The target is a phosphoesterase from Bacillus, and the sequence used may be just one domain of it. Its binding site spans two helical stretches, an adjoining loop and the strand that begins the chain.

Target sequence: MLITAISDTHMPKKGRNLPELLVEYLEISDIIVHAGDWQDLSVYKELSSFGRLEGVFGNTDSGELKEMLKDKLILNLNGFKLGIVHGHGKGKTTEKRALASFADDKVDCLIYGHSHIPVLKKENGTLIINPGSPVDKRRQPRFSFAVIRVEEELSAEIVYFDKES

The starting design, a helical minibinder of 81 residues: MEELERAYREAVEALLDILRANGIDTSEGEDNPDSPAVRRHLVEYPERSSLGGEDRELYLRRLAEYREARRRLREARAAAQ

Modelled complex:
Amino acid sequence: MLITAISDTHMPKKGRNLPELLVEYLEISDIIVHAGDWQDLSVYKELSSFGRLEGVFGNTDSGELKEMLKDKLILNLNGFKLGIVHGHGKGKTTEKRALASFADDKVDCLIYGHSHIPVLKKENGTLIINPGSPVDKRRQPRFSFAVIRVEEELSAEIVYFDKES
Amino acid sequence: MEELERAYREAVEALLDILRANGIDTSEGEDNPDSPAVRRHLVEYPERSSLGGEDRELYLRRLAEYREARRRLREARAAAQ
């Protein structure tokens, strides 16, 4: 099972089109995950055209997206629990807030966003992922998204890329 | 829409024809041609197989046509929502 995880697209304000490299992964993914800050419903509709789309809202999302989406999700896939949350809020770091959202649920994988900083690490048996942003990298040197493989084990990578020419 | 769906189906069949000619079981691709697993298999086949020379070049040309047909169909379906 292949999952493409993205976050903080901020479309169309920060970019008009999904990057071609991302599209290649979306086309072959069993599930697409968006960890919040979509901006517009149009990007939700575009992502859903690729297949199964799961997502949460972020701090900049409004109205219709907040009505359609939840603030956190747990996916049960092949015996693994994947927790998704944006991680916005007050106090602590973004990552600590995201972890705290699942303190009672013991997830095998955490996917969060908000900071626009790509993260891939394993702590206390939990695979911790921030995809970064494929559209709005802020001060990061490169754009990014995450790829997660759900097999006998969970594995993940961050895919980094430069602006399309 | 019917023309885009036909073109996509033809592009899928062109790839399945090459798989069949190389002894690959295509029953899943025939039953569920638009599933993510089938799409992934069709895209990955040249890298996972011993396909080479002119056969590999033909497959890559058909794969490019498949990707374009799928893109057009996906965009048309999204616009219709």

All structures and outcomes here are computed rather than measured, with each effect judged by comparing predicted interfaces. Each design is made from, and compared with, the baseline, meaning the best design so far. Mutations are always in the binder.

At the start, binder Arg40 lies against target Leu2 and Ile28, hydrogen-bonds to the Ile28 backbone and forms a salt bridge with Asp30. Binder Val43 also rests on Ile28. Target Glu27 takes a backbone hydrogen bond from binder Arg39 and salt bridges from Arg70 and Arg74.

## Design 1: positions 36 and 78

Do alanine in place of Pro36 and leucine in place of Ala78 make a weaker binder? No, the prediction is a stronger one.

In the binder's third helix, Pro36 touches target Ser29 and Asp30, while alanine keeps only Asp30. In the fourth helix, Ala78 only grazes target Ser49, whereas leucine lies against Lys45, Glu46 and Ser49, plausibly covering the carbon portions of these polar side chains. Binder Arg74 stops packing against target Glu27. This comparison cannot separate the two mutations, and both enter the baseline.

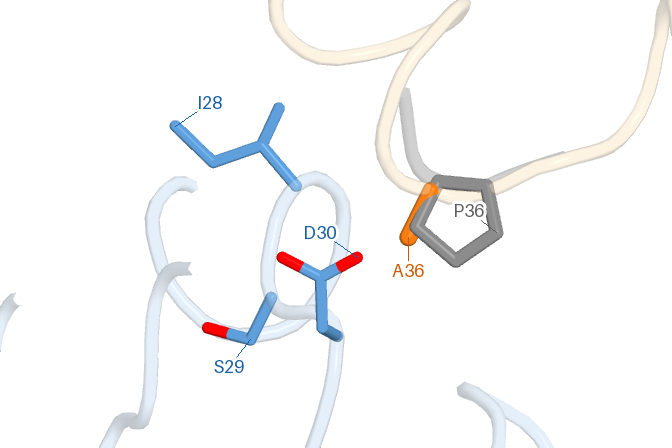
Alanine in place of Pro36 near target Ile28, Ser29 and Asp30, with the old side chain gray, the new one orange and target residues blue. In every panel, a dashed line is a polar contact in that particular model; the text follows the consensus of the predictions, so the two can differ.

## Design 2: position 24

Would valine in place of Ile24 be worth keeping? Not especially, as predicted binding barely changes.

Neither side chain makes steady contact with the target from this binder loop, so losing one carbon probably matters little. Ile24 stays.

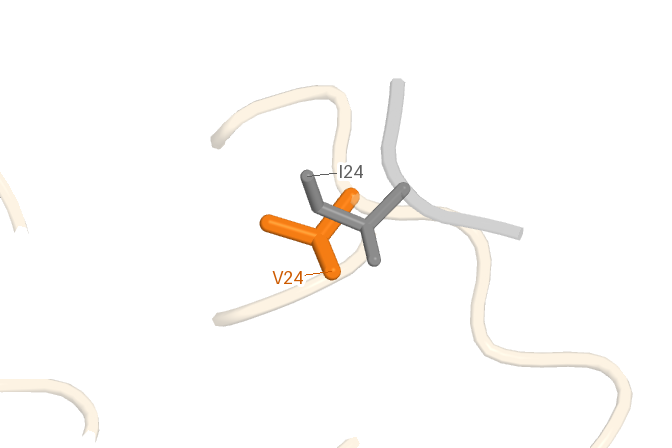
Valine in place of Ile24, with no target residue close enough to show.

## Design 3: positions 48 and 78

Would methionine in place of Arg48 and lysine in place of Leu78 improve on the baseline? No, they bring a large predicted setback.

The model can no longer place the binder reliably. In the baseline, third-helix Arg48 sits near target Arg149, so removing its charge might seem helpful. Lysine at 78, however, trades leucine's hydrophobic contact for a positive charge near target Lys45. Either mutation could be responsible, and neither is kept.

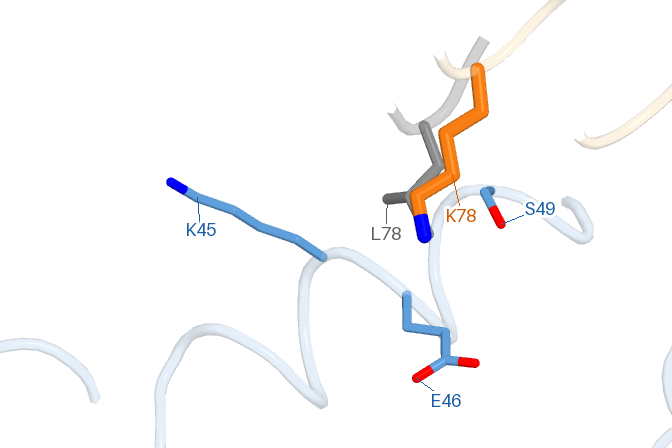
Lysine in place of Leu78, with target Lys45, Glu46 and Ser49.

## Design 4: positions 36 and 48

What follows from phenylalanine in place of both Ala36 and Arg48? Predicted binding is severely impaired.

Again no dependable binding arrangement emerges. A large ring may not fit where alanine meets target Asp30. Both this design and the previous one also remove Arg48, which may matter despite the like charge nearby, but it is never changed alone. The baseline stands.

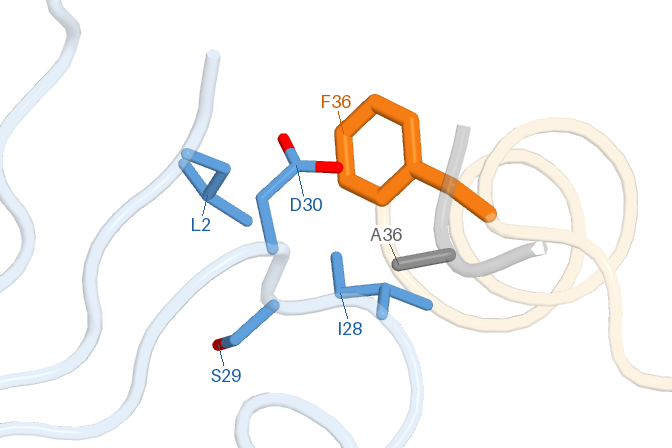
Phenylalanine in place of Ala36, with target Leu2, Ile28, Ser29 and Asp30.

## Design 5: positions 1 and 36

How do histidine in place of Met1 and proline in place of Ala36 affect recognition of the target? It looks essentially the same in the prediction.

Binder position 1 has no lasting target contact either way. Proline regains the contact with target Ser29, alongside Asp30, without evident benefit. This suggests that Leu78 supplies the gain in design 1, provided the histidine is neutral. Neither mutation is adopted.

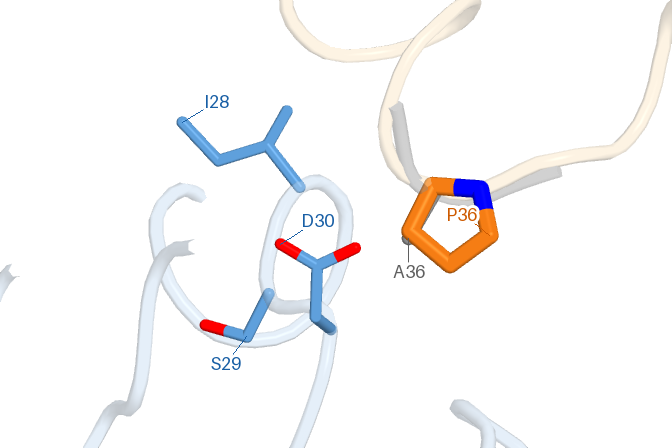
Proline in place of Ala36, with target Ile28, Ser29 and Asp30.

## Design 6: positions 31 and 67

Could arginine in place of Asp31 and valine in place of Arg67 weaken the interaction? That seems unlikely, since they are predicted to strengthen it.

These positions, in the binder's second and fourth helices, make no steady target contact before or after. The contacts therefore leave the gain unexplained, and neither mutation can be credited alone. Both join the baseline.

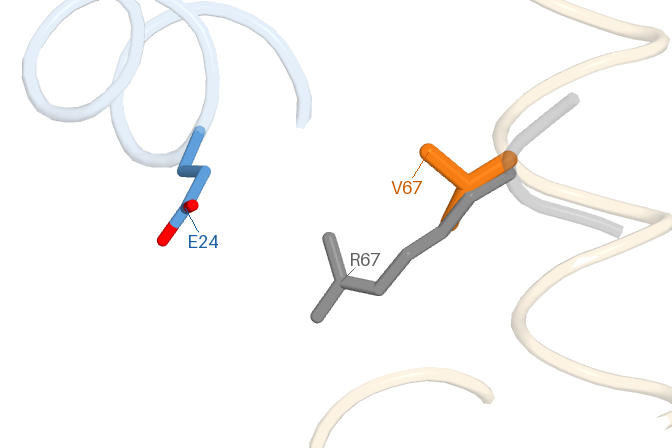
Valine in place of Arg67, with target Glu24.

## Design 7: position 70

Does phenylalanine in place of Arg70 make a weaker binder? The model predicts a stronger one, in fact.

Arginine's salt bridge from the fourth helix to target Glu27 gives way to a ring lying against that residue. The neighbours adjust: binder Arg74 loses its own bridge to Glu27, Arg71 forms one, and both Arg39 and Arg71 now pack against Glu27. The likely advantage is that the glutamate gets closer packing while still having a charged partner. Phe70 is carried forward.

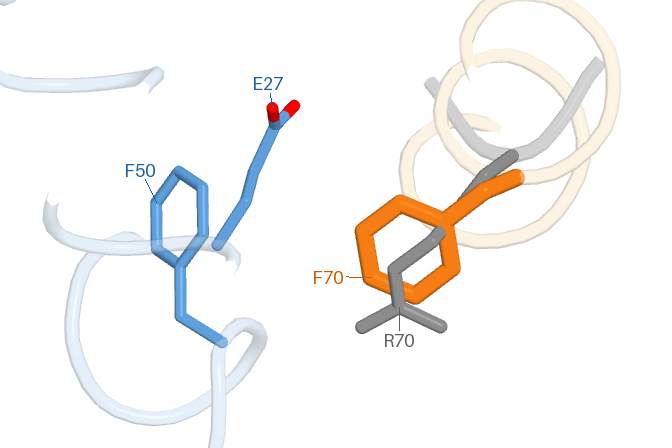
Phenylalanine in place of Arg70, with target Glu27 and Phe50.

## Design 8: position 43

Would leucine in place of Val43 be worth adopting? No, predicted binding declines sharply.

Valine sits against target Ile28 from the third helix, but leucine, though larger, hardly reaches it. Binder Ala36 picks up a contact with target Ser29, which does not compensate. Leucine branches farther from the backbone, so its shape probably suits this hydrophobic spot less well. Val43 stays.

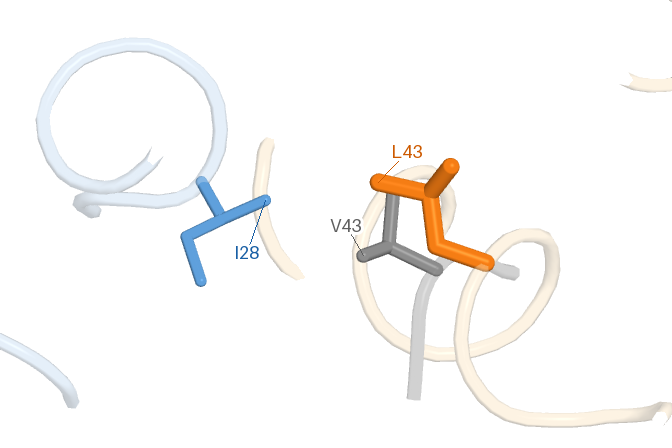
Leucine in place of Val43, with target Ile28.

## Design 9: positions 70 and 74

Would histidine in place of Phe70 and glutamine in place of Arg74 be an improvement? No, the prediction is a major setback.

The binder's position on the target becomes uncertain. In the baseline, Phe70 covers target Glu27, while Arg74, a turn farther along the helix, hydrogen-bonds to target Ser49 and lies against Ser49 and Phe50. Smaller replacements may fail to preserve these contacts, though this design cannot apportion the loss. Both are discarded.

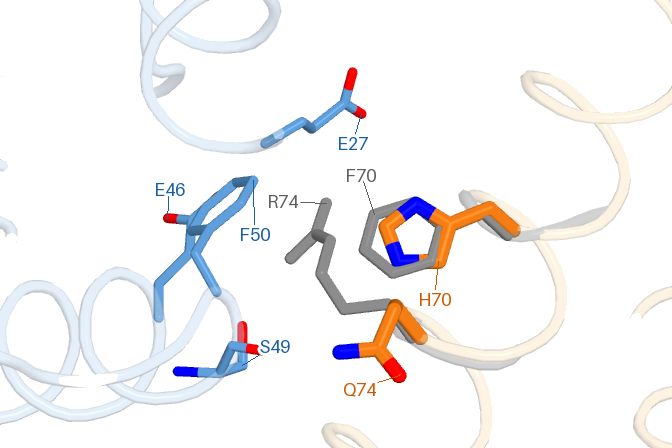
Glutamine in place of Arg74 and histidine in place of Phe70, laid onto the baseline's pose, with target Glu27, Glu46, Ser49 and Phe50.

## Design 10: position 42

What is the outcome of phenylalanine in place of Leu42? Predicted binding improves.

Neither residue touches the target consistently, so direct contacts do not account for this. The ring might steady the third helix, which carries Arg39, Arg40 and Val43, but that is conjecture. Phe42 enters the baseline.

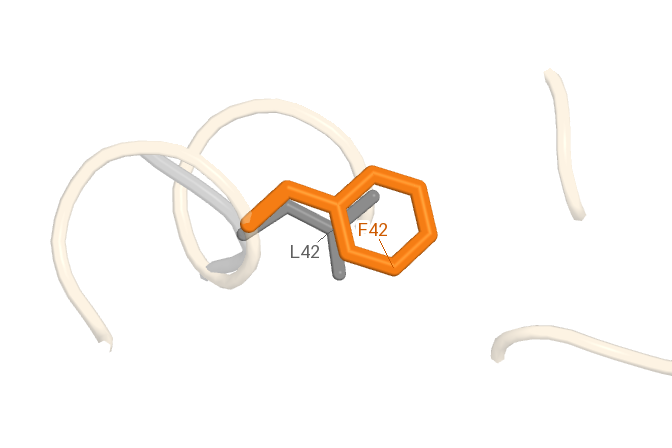
Phenylalanine in place of Leu42, with no target residue close enough to show.

## Design 11: position 74

How does glutamine in place of Arg74, on its own, affect recognition? Recognition suffers greatly in the prediction.

No reliable placement is found. Glutamine can hydrogen-bond, but it is shorter and uncharged, and presumably cannot reproduce arginine's hold on target Ser49 and Phe50. This mutation is enough to account for the loss in design 9, leaving the effect of His70 unknown. Arg74 stays.

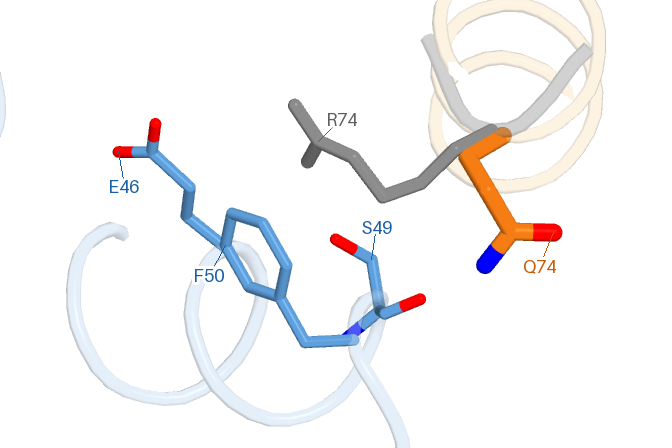
Glutamine in place of Arg74, laid onto the baseline's pose, with target Glu46, Ser49 and Phe50.

## Design 12: position 50

Could asparagine in place of Ser50 weaken the interaction? Probably not, as it is predicted to stay similar.

Both are small polar residues, and neither engages the target steadily from this binder loop. Elsewhere, binder Ala36 gains a contact with target Asp30, to no apparent advantage. The baseline is unchanged.

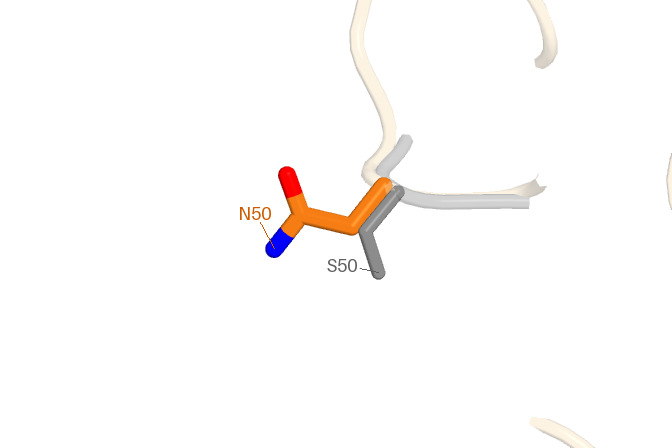
Asparagine in place of Ser50, with no target residue close enough to show.

## Design 13: position 13

Does asparagine in place of Glu13 make a weaker binder? No, it is predicted to be roughly equivalent.

This first-helix position has no persistent target contact with either residue, which probably explains why its charge is dispensable. The mutation is not kept.

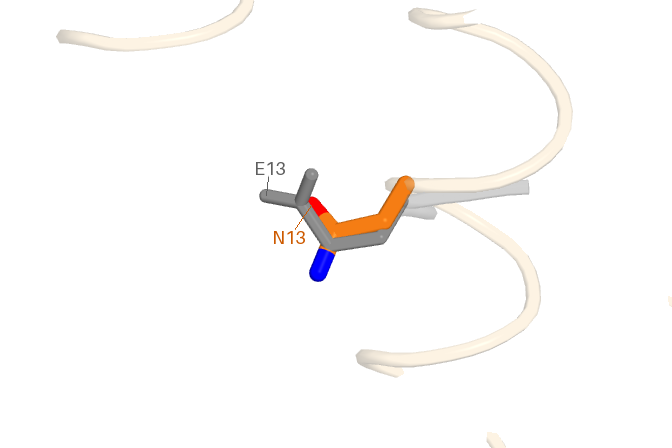
Asparagine in place of Glu13, with no target residue close enough to show.

## Design 14: position 74

Would phenylalanine in place of Arg74 be worth keeping? No, predicted binding falls steeply.

The model again cannot settle on a placement. A ring could in principle lie against target Phe50, but its side chain cannot hydrogen-bond to Ser49. Since polar glutamine also fares badly, this position seems to need arginine's combination of reach, charge and hydrogen bonding. Arg74 remains.

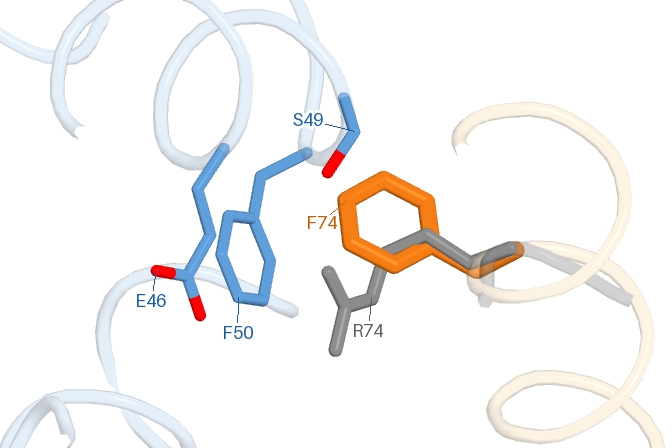
Phenylalanine in place of Arg74, laid onto the baseline's pose, with target Glu46, Ser49 and Phe50.

## Design 15: positions 24 and 50

Would valine in place of Ile24 together with asparagine in place of Ser50 improve on the baseline? No, the predicted result is a sideways move.

Both loop positions still lack steady target contacts, and the pair does as little as each mutation does alone. Neither is adopted.

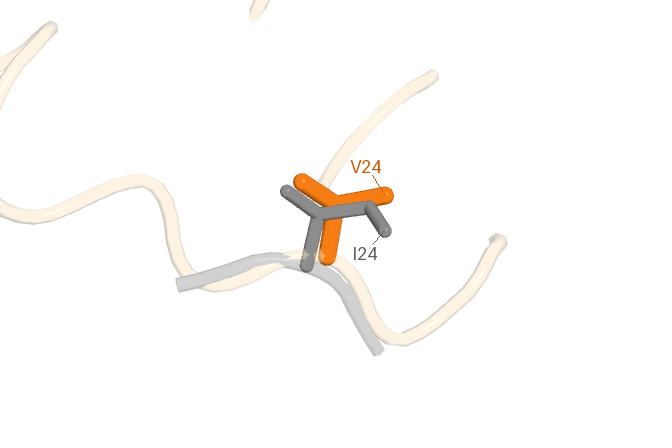
Valine in place of Ile24, with no target residue close enough to show.

## The resulting binder

The best overall is design 10, which carries Arg31, Ala36, Phe42, Val67, Phe70 and Leu78. Its interface is modelled with confidence, and its predicted binding is far better than the starting design's.

Final sequence: MEELERAYREAVEALLDILRANGIDTSEGERNPDSAAVRRHFVEYPERSSLGGEDRELYLRRLAEYVEAFRRLREARLAAQ

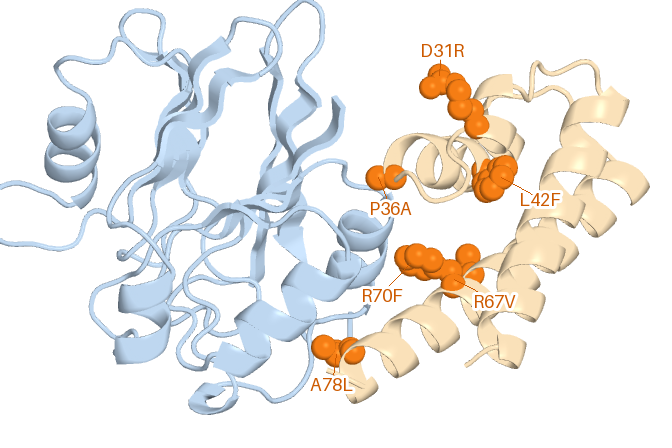
The whole final complex, with the target pale blue, the binder pale orange and side chains that differ from the start as orange spheres.

## What this target wants

The predictions favor an interface carried by two binder helices. On the third, Arg39 holds the backbone of target Glu27, and Arg40 reaches target Leu2, Ile28 and Asp30, although neither arginine is varied here. Position 43 favors compact, hydrophobic valine against target Ile28.

On the fourth helix, the predictions favor phenylalanine at 70 against target Glu27, with Arg71 supplying salt bridges to target Glu20 and Glu27. Position 74 calls for arginine at target Ser49 and Phe50, and hydrophobic leucine appears to suit 78, against target Lys45, Glu46 and Ser49. Phe42 and the pair of Arg31 and Val67 are also favored, for reasons the contacts do not reveal.

The predictions argue against leucine at 43 and against glutamine or phenylalanine at 74. Replacing Arg48, or putting phenylalanine at 36 or lysine at 78, warrants caution, though these appear only in pairs. The modest substitutions at 13, 24 and 50 make little predicted difference.